Side-chain swaps in a minibinder against a Sigma-E family factor

The target is an RNA polymerase sigma-70 factor (Sigma-E family) from Micromonosporaceae.

Target sequence: MDDEYLAYVNGRLASLRRLAFLLSGSRDQADDLVQEAITKLYARWPKISRTDNVDTYVHTAIVRAFLVEKRRGWWRRTNRPAPPERAEEEAPMLRTALRRIPARQQAVLVLRFLGDHSVADVAQILGCSEGTVESQTSHGLSALRRILGPTAHAANLFPAVKIQEGGL

Starting minibinder sequence: HKTMAEIFKEKFRFILEKLKKGELDDIILFAFLEVKYDFSKNKSKLSKEDVKEITKLKKETKELIQDLLEKQ

Computed backbone of the complex, before any changes:
């Protein structure tokens, strides 16, 4: 086994599992997504390890596998915990809310937030325009605000401050 | 009377202060995501110097969130 590959995987495993869990809502499904992605990475390791794009390759593999599974619908009715009666990672409101929004919006938010990908990176990962990424981000955030309610809004978190400069 | 730039700096600093106390929860994560998105949308309305300062705060906050999430 390539020591560099193992070092990469071991150093990223927790973050990859968290990304996959926020997408799927299930530890078993998250493990399947991660396992598939690292298997694909192993097959391509000699080429991919020489690039600045290893995380992007792995995140792409996870997200595309998730979107394929969502299209098939195979875990919607039999394996999906909805509404979840208990937290699988004790991660209550945001992670539950992410599962309730459309899958592409969910993927965009997870890639932008946890993957720290630029709009351009997400557009490449998802195979869409940067304009689509922006609109899906906006729609996803609006949906999350509505699901999470007023207590989760950023305005309720910060001290009351008025913007007096208008149009800045 | 606070400018838009001062509001963004305050919001990122507030989140950063919470994170330095170890207060990472779903509300803080969502707040960071919203402020980050609002900043990206309004970047053209800010001076280049303000964008540079706010981007530095955003990066520092992001790095601390990532560190805290990886410990879980």
């Amino acid at each position: 086994m390539d020591d560099e590959y193992l070092a990469y995987v071991n150093g990223r495993l927790a973050s990859l599992r968290r990304l996959a869990f926020l997408l799927s809502g299930s530890r078993d499904q998250a493990d399947d997504l991660v396992q598939e992605a690292i298997t694909k990475l192993y097959a391509r390791w000699p080429k991919i390890s020489r690039t600045d794009n290893v995380d992007t390759y792995v995140h792409t593999a996870i997200v595309r596998a998730f979107l394929v599974e969502k299209r098939r619908g195979w875990w919607r009715r039999t394996n999906r915990p909805a509404p979840p009666e208990r937290a699988e990672e004790e991660a209550p409101m945001l992670r539950t809310a992410l599962r309730r929004i459309p899958a592409r919006q969910q993927a965009v938010l997870v890639l932008r937030f946890l993957g720290d990908h630029s709009v351009a990176d997400v557009a490449q990962i998802l195979g869409c325009s940067e304009g689509t990424v922006e609109s899906q981000t906006s729609h996803g955030l609006s949906a999350l605000r509505r699901i999470l309610g007023p207590t989760a809004h950023a305005a309720n978190l910060f001290p009351a401050v008025k913007i007096q400069e208008g149009g800045l | 009377h606070k400018t838009m730039a001062e509001i963004f700096k305050e919001k990122f600093r507030f989140i950063l202060e919470k994170l330095k106390k170890g207060e990472l929860d779903d509300i803080i994560l969502f707040a960071f995501l919203e402020v980050k998105y609002d900043f990206s949308k309004n970047k053209s309305k800010l001076s280049k110097e303000d964008v540079k300062e706010i981007t530095k705060l955003k990066k520092e906050t992001k790095e601390l969130i990532q560190d805290l999430l990886e410990k879980q």

All structures and binding effects here are computed rather than measured, and would need confirming by experiment.

The first variant swaps L to F at position 29 and F to V at position 30, in the binder's second helix. The modeled complex suggests that the pair tightens binding relative to the starting design. L29 only grazes target L94, whereas F29 rests against target L94 and L114. V30 keeps target L144 and L148 but gives up R145. Better coverage of these leucines may explain the gain, though the pose also shifts. This variant becomes the current lead.

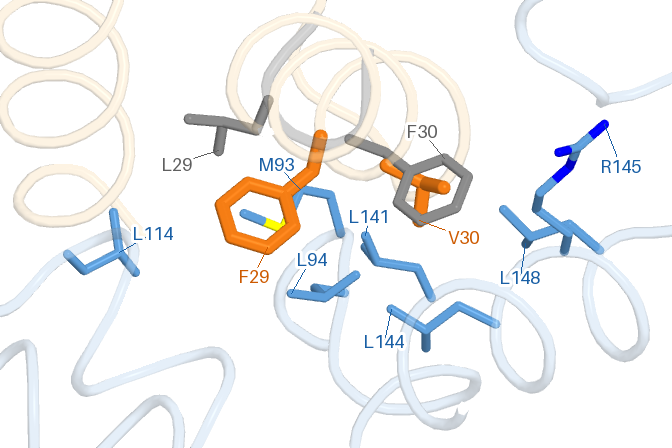
L to F at position 29 and F to V at position 30 near target L94, L114, L144 and L148, with old side chains gray, new ones orange and target residues blue. Throughout, dashed lines are the polar contacts of just the one model drawn; the discussion ignores those that don't recur across predictions.

The next variant combines K to L at position 2, F to I at position 14 and D to G at position 26. Its predicted interaction with the target suffers. Binder D26, in the second helix, contacts target M93, L94, A97 and L148 and hydrogen-bonds to the L94 backbone; glycine loses nearly all of this. In the first helix, I14 keeps target F158 but loses L157, while position 2 stays marginal. The current lead stands.

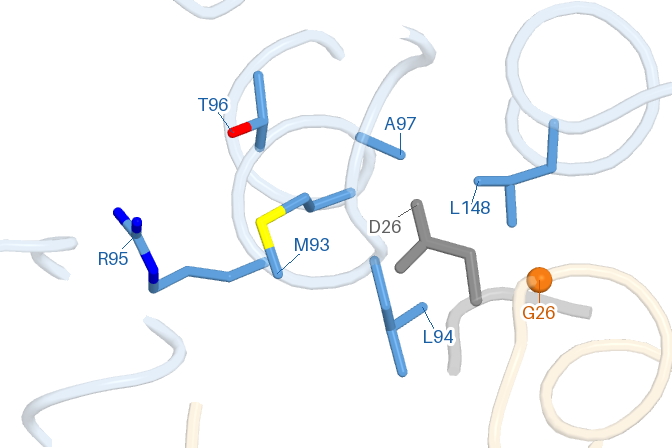
D to G at position 26 near target M93, L94, A97 and L148.

After F to Y at position 29, K to N at position 62 and E to V at position 70, binding is predicted to be much weaker. The variant cannot be placed reliably, so its contacts are unknown. The swaps add a hydroxyl to a ring lying against target leucines and remove the third-helix charges that pair with target D116 and R18, any of which could be costly.

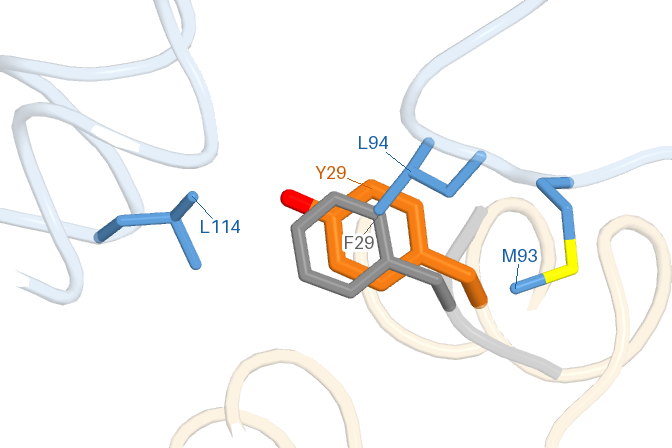
F to Y at position 29 near target M93, L94 and L114.

The variant with L to F at position 24, I to Q at position 27 and K to F at position 58 shows better predicted binding. Binder loop residue F24 reaches target L94, where leucine had no lasting contact. Q27 still lies against target A152 and L157, and its amide adds hydrogen bonds to the backbone of A152 and H153. F58, in the third helix, only brushes target F113 and D116. No swap can be credited alone, and all three carry forward.

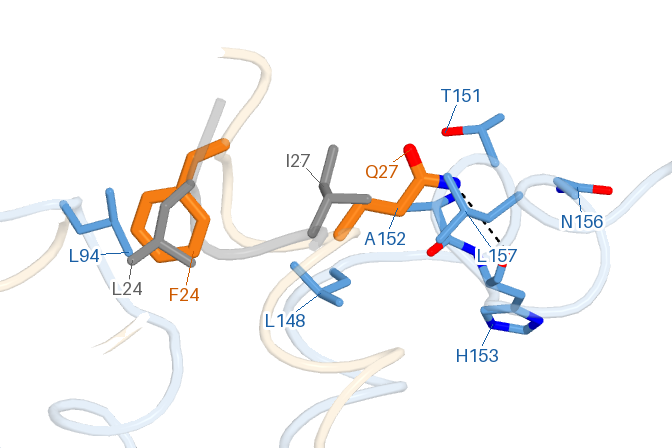
I to Q at position 27 and L to F at position 24 near target L94, A152, H153 and L157.

Following I to W at position 15, the binder is expected to bind much more weakly. Both side chains meet target F158 from the first helix, but with tryptophan the pose shifts, binder F14 loses that same partner and binder Q27 leaves target A152. The bulky indole probably disturbs the fit of its neighbors, and I15 stays.

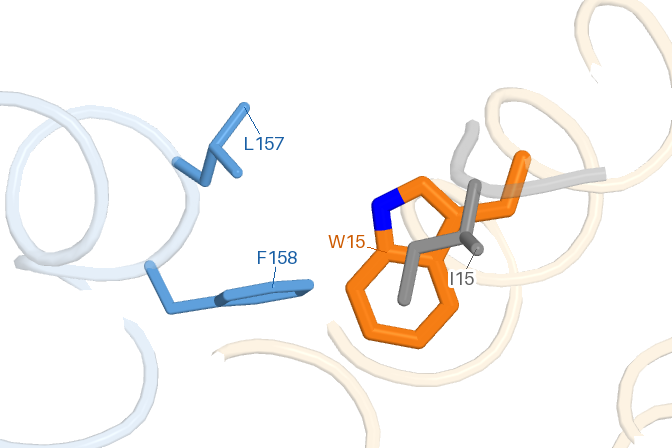
I to W at position 15 near target L157 and F158.

For Q to L at position 72, the binder's C terminus, the modeled complex suggests looser binding than in the current lead. Glancing contacts with target P92, M93 and L94 give way to equally light ones with R27 and R95, and binder M4 loses target L168. These small changes do not clearly explain the result.

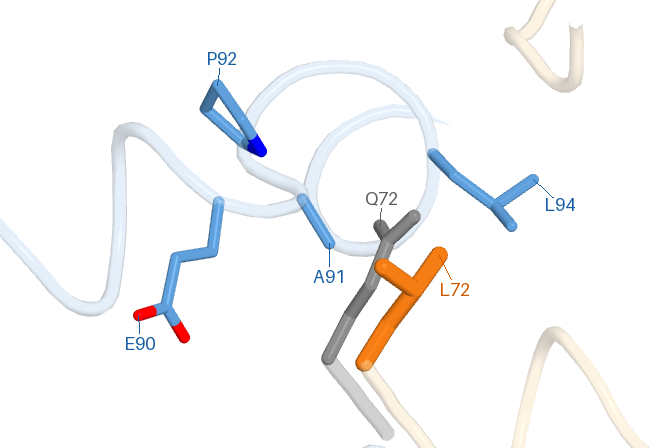
Q to L at position 72 near target E90, A91, P92 and L94.

With D to M at position 26, the computed interaction suffers. Methionine spreads over target L94, A97, L144 and L148, but the aspartate's hydrogen bond, made to the target A97 backbone in the current lead, disappears. Extra nonpolar contact apparently does not replace that polar link.

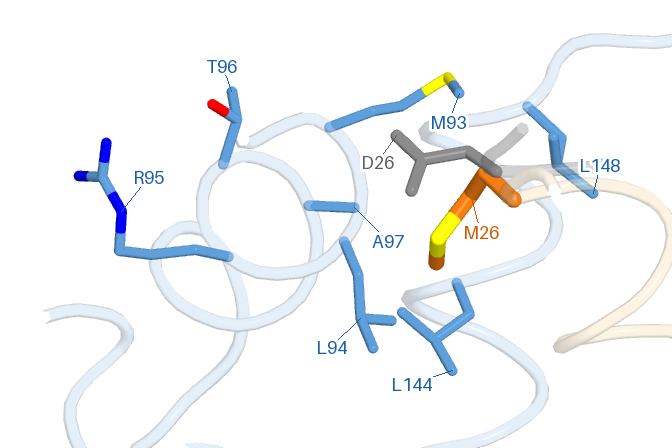
D to M at position 26 near target L94, A97, L144 and L148.

The variant with F to Y at position 24 and E to K at position 70 shows much poorer predicted binding. Binder K70 still lies beside target R18, but a like charge replaces the salt bridge. Y24 retains only a light touch on target L94, which binder L69 also loses. The charge reversal is a plausible cause, though it is not isolated.

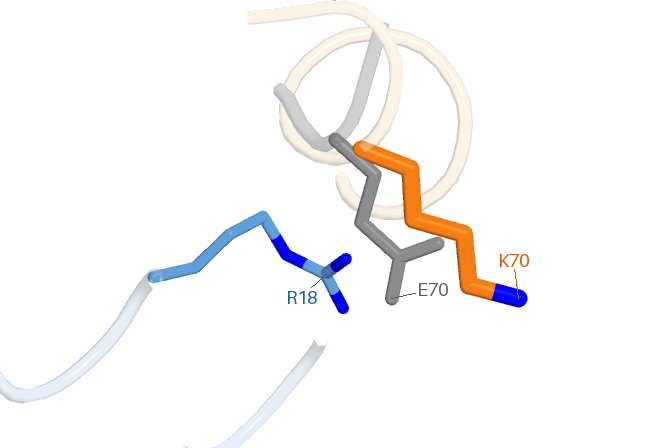
E to K at position 70 near target R18, with the old binder laid onto the new pose.

Following Q to M at position 27 and F to W at position 29, the binder is predicted to bind far more weakly. M27 keeps target L157 but loses the hydrogen bonds to the A152 and H153 backbone. W29 reaches target L22, L94 and L114, while binder E34 and L69 lose their packing against target R145 and L94, respectively. The larger ring may gain its contacts at the expense of others.

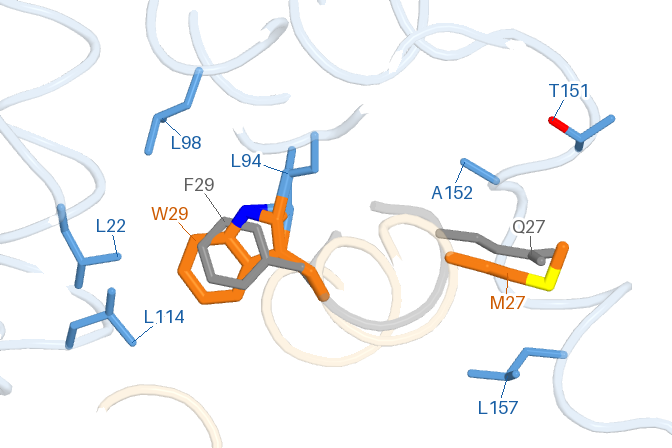
Q to M at position 27 and F to W at position 29 near target L22, L94, L114, A152 and L157.

Following D to P at position 26, the binder is expected to hold the target more weakly. Proline sits against target L94 and L148 without the hydrogen bond to A97. Nearby, binder Q27 loses its bond to target A152 and binder V30 loses target L144, suggesting that this end of the second helix seats less well.

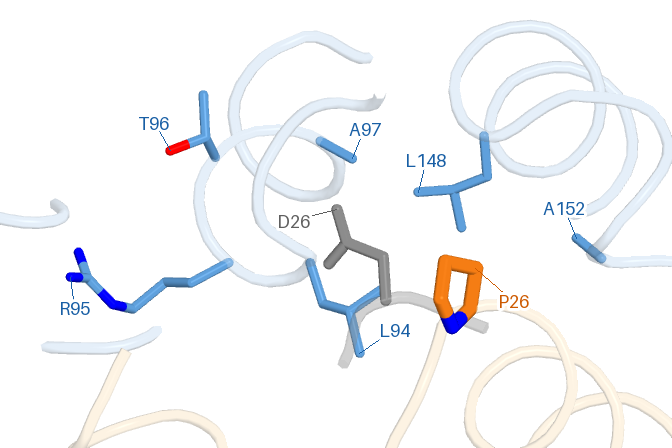
D to P at position 26 near target L94, A97, L148 and A152.

Another variant carries M to Q at position 4, F to Y at position 58 and K to E at position 62. The modeled complex suggests that these loosen binding greatly. E62 puts a negative charge beside target D116, its former salt-bridge partner, and repulsion is likely even though binder K36 now pairs with that aspartate. Q4 loses target G167 and L168, and Y58 makes no persistent contact.

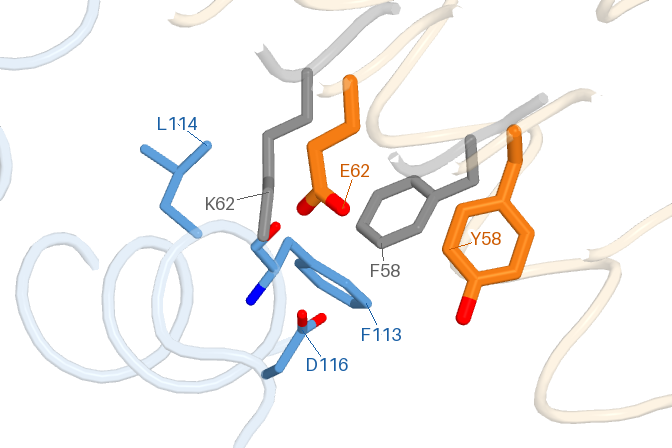
K to E at position 62 and F to Y at position 58 near target F113, L114 and D116.

With K to R at position 62, the predicted interaction benefits. Arginine preserves the contact with target L114 and the salt bridge with D116, and adds a hydrogen bond to the G115 backbone. Binder Q66 also gains a hydrogen bond to target R18. The broad guanidinium group probably serves carboxylate and backbone together better than lysine's amine can. R62 joins the current lead.

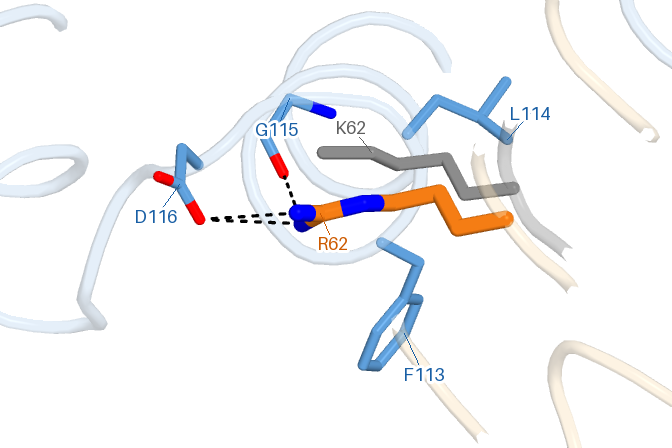
K to R at position 62 near target F113, L114, G115 and D116.

Computed binding after E to V at position 10 and D to Q at position 26 is weaker. V10, in the first helix, gives up only a faint contact with target V161. Q26 keeps target L94 and L148 but loses M93, and its backbone partner changes from L94 to P92. A longer, neutral side chain may fit this stretch less well than aspartate, even when it forms a hydrogen bond.

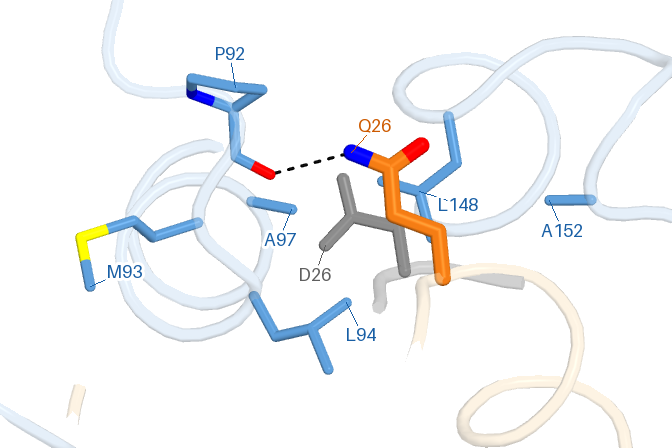
D to Q at position 26 near target P92, M93, L94 and L148.

The variant with F to D at position 14 and K to G at position 36 shows better modeled binding. D14 abandons target L157 and F158, and G36, in the second helix, hardly reaches target F113. Elsewhere, binder F58 settles onto target F113 and binder E70 onto target F21. Because both swapped residues lose contacts, the local changes do not explain the gain; a better-seated third helix might. Both swaps carry forward.

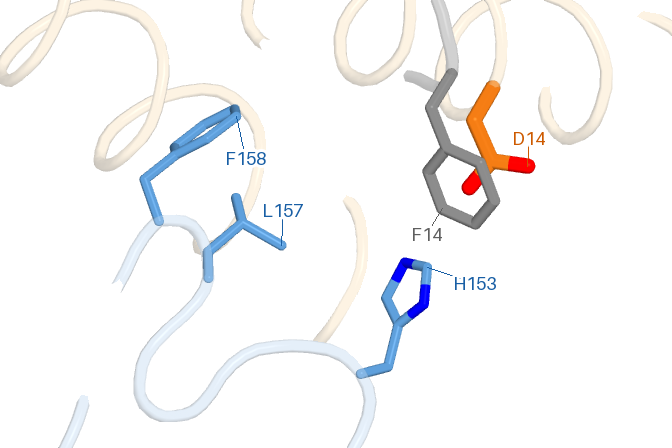
F to D at position 14 near target H153, L157 and F158.

Following I to T at position 7, D to V at position 14 and F to Q at position 29, the binder is predicted to bind more weakly. T7, in the first helix, trades target F158 and V161 for I163, while V14 picks up target F158. Q29 keeps target L94 but loses L114, and binder V30 loses target L144. Polar side chains at 7 and 29 probably suit these nonpolar surfaces less well.

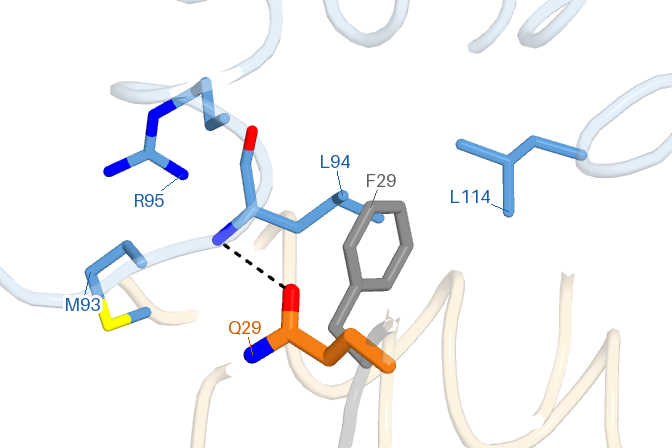
F to Q at position 29 near target M93, L94 and L114.

For V to T at position 30 with K to R at position 59, the modeled complex suggests essentially no change in binding. Threonine resembles valine in shape and still meets target L144 and L148. Neither side chain at position 59, in the third helix, engages the target consistently. The current lead is retained.

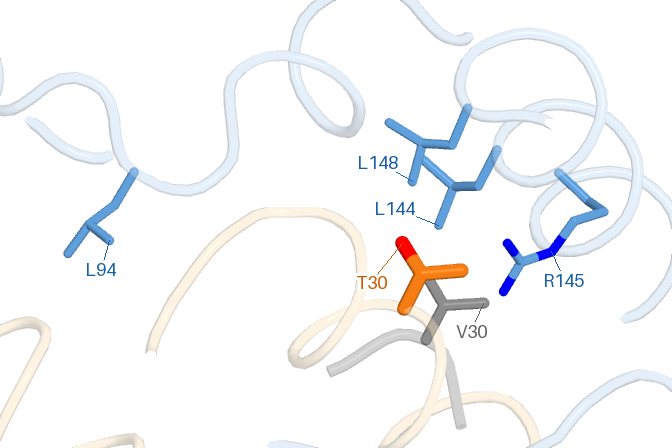
V to T at position 30 near target L144, R145 and L148.

Binding after K to D at position 11, F to W at position 29 and F to I at position 58 is predicted to be far weaker. D11, in the first helix, loses target F158, and I58 loses target F113. W29 moves from target L94 and L114 to T96 and L98, and binder R62 loses its bond to target G115. All three binder helices are affected, so the cost cannot be assigned to one swap.

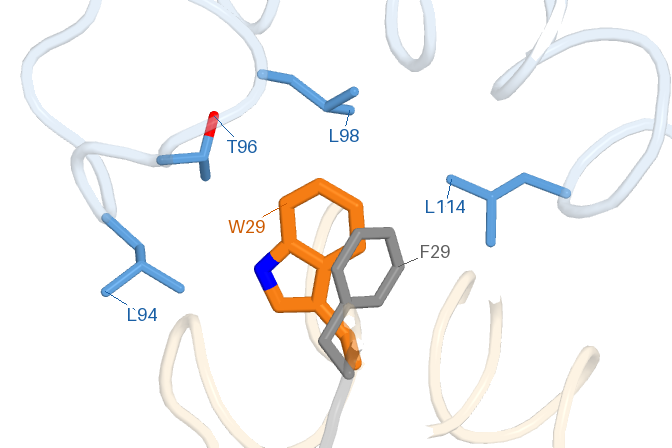
F to W at position 29 near target L94, T96, L98 and L114.

The variant with Y to M at position 37 and Q to I at position 66 shows about the same predicted binding. M37, in the second helix, covers target F113, T137 and L141 as tyrosine does. I66 exchanges hydrogen bonds to target R18 and the L114 backbone for nonpolar contact with R18, L22 and L114, while binder E63 gains a salt bridge to target R18. These changes may offset one another, and neither swap is kept.

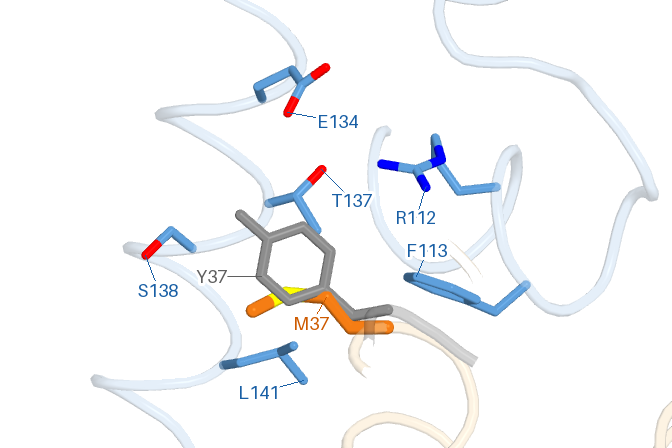
Y to M at position 37 near target F113, T137 and L141.

The best design overall differs from the start by D14, F24, Q27, F29, V30, G36, F58 and R62. It is predicted to bind far better than the starting design, and its interface is modeled with confidence.

Final minibinder sequence: HKTMAEIFKEKFRDILEKLKKGEFDDQIFVAFLEVGYDFSKNKSKLSKEDVKEITKLFKETRELIQDLLEKQ

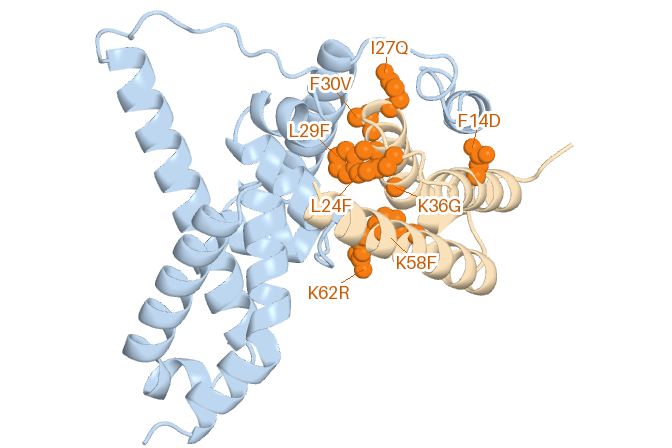
The whole final complex, with the target pale blue, the binder pale orange and side chains that differ from the start as orange spheres.

The predictions favor a binder whose second helix presents a closely fitted nonpolar face. Binder F29 covers target L94 and L114, valine or threonine at 30 meets target L144 and L148, and binder L33 and Y37 cover target F113 and L141, with methionine apparently tolerated at 37. Binder F32 and F58 add aromatic contact with target F113, while binder I7, F8, K11 and V35 gather around target F158.

Around that face, the predictions favor specific polar partners: aspartate at 26 for the target backbone near L94, arginine at 62 for target G115 and D116, and, less directly, glutamate at 70 for target R18. The modeled interface also pairs binder E34 with target R145 and binder D67 with target R18, though neither was varied.

Single swaps argue against methionine or proline at 26, tryptophan at 15 and leucine at 72. Combined swaps argue, less decisively, against reversing the charge at 62 or 70 and against tyrosine, tryptophan or glutamine at 29. On this target, predicted binding appears to depend more on matching size, charge and hydrogen bonding than on adding bulk.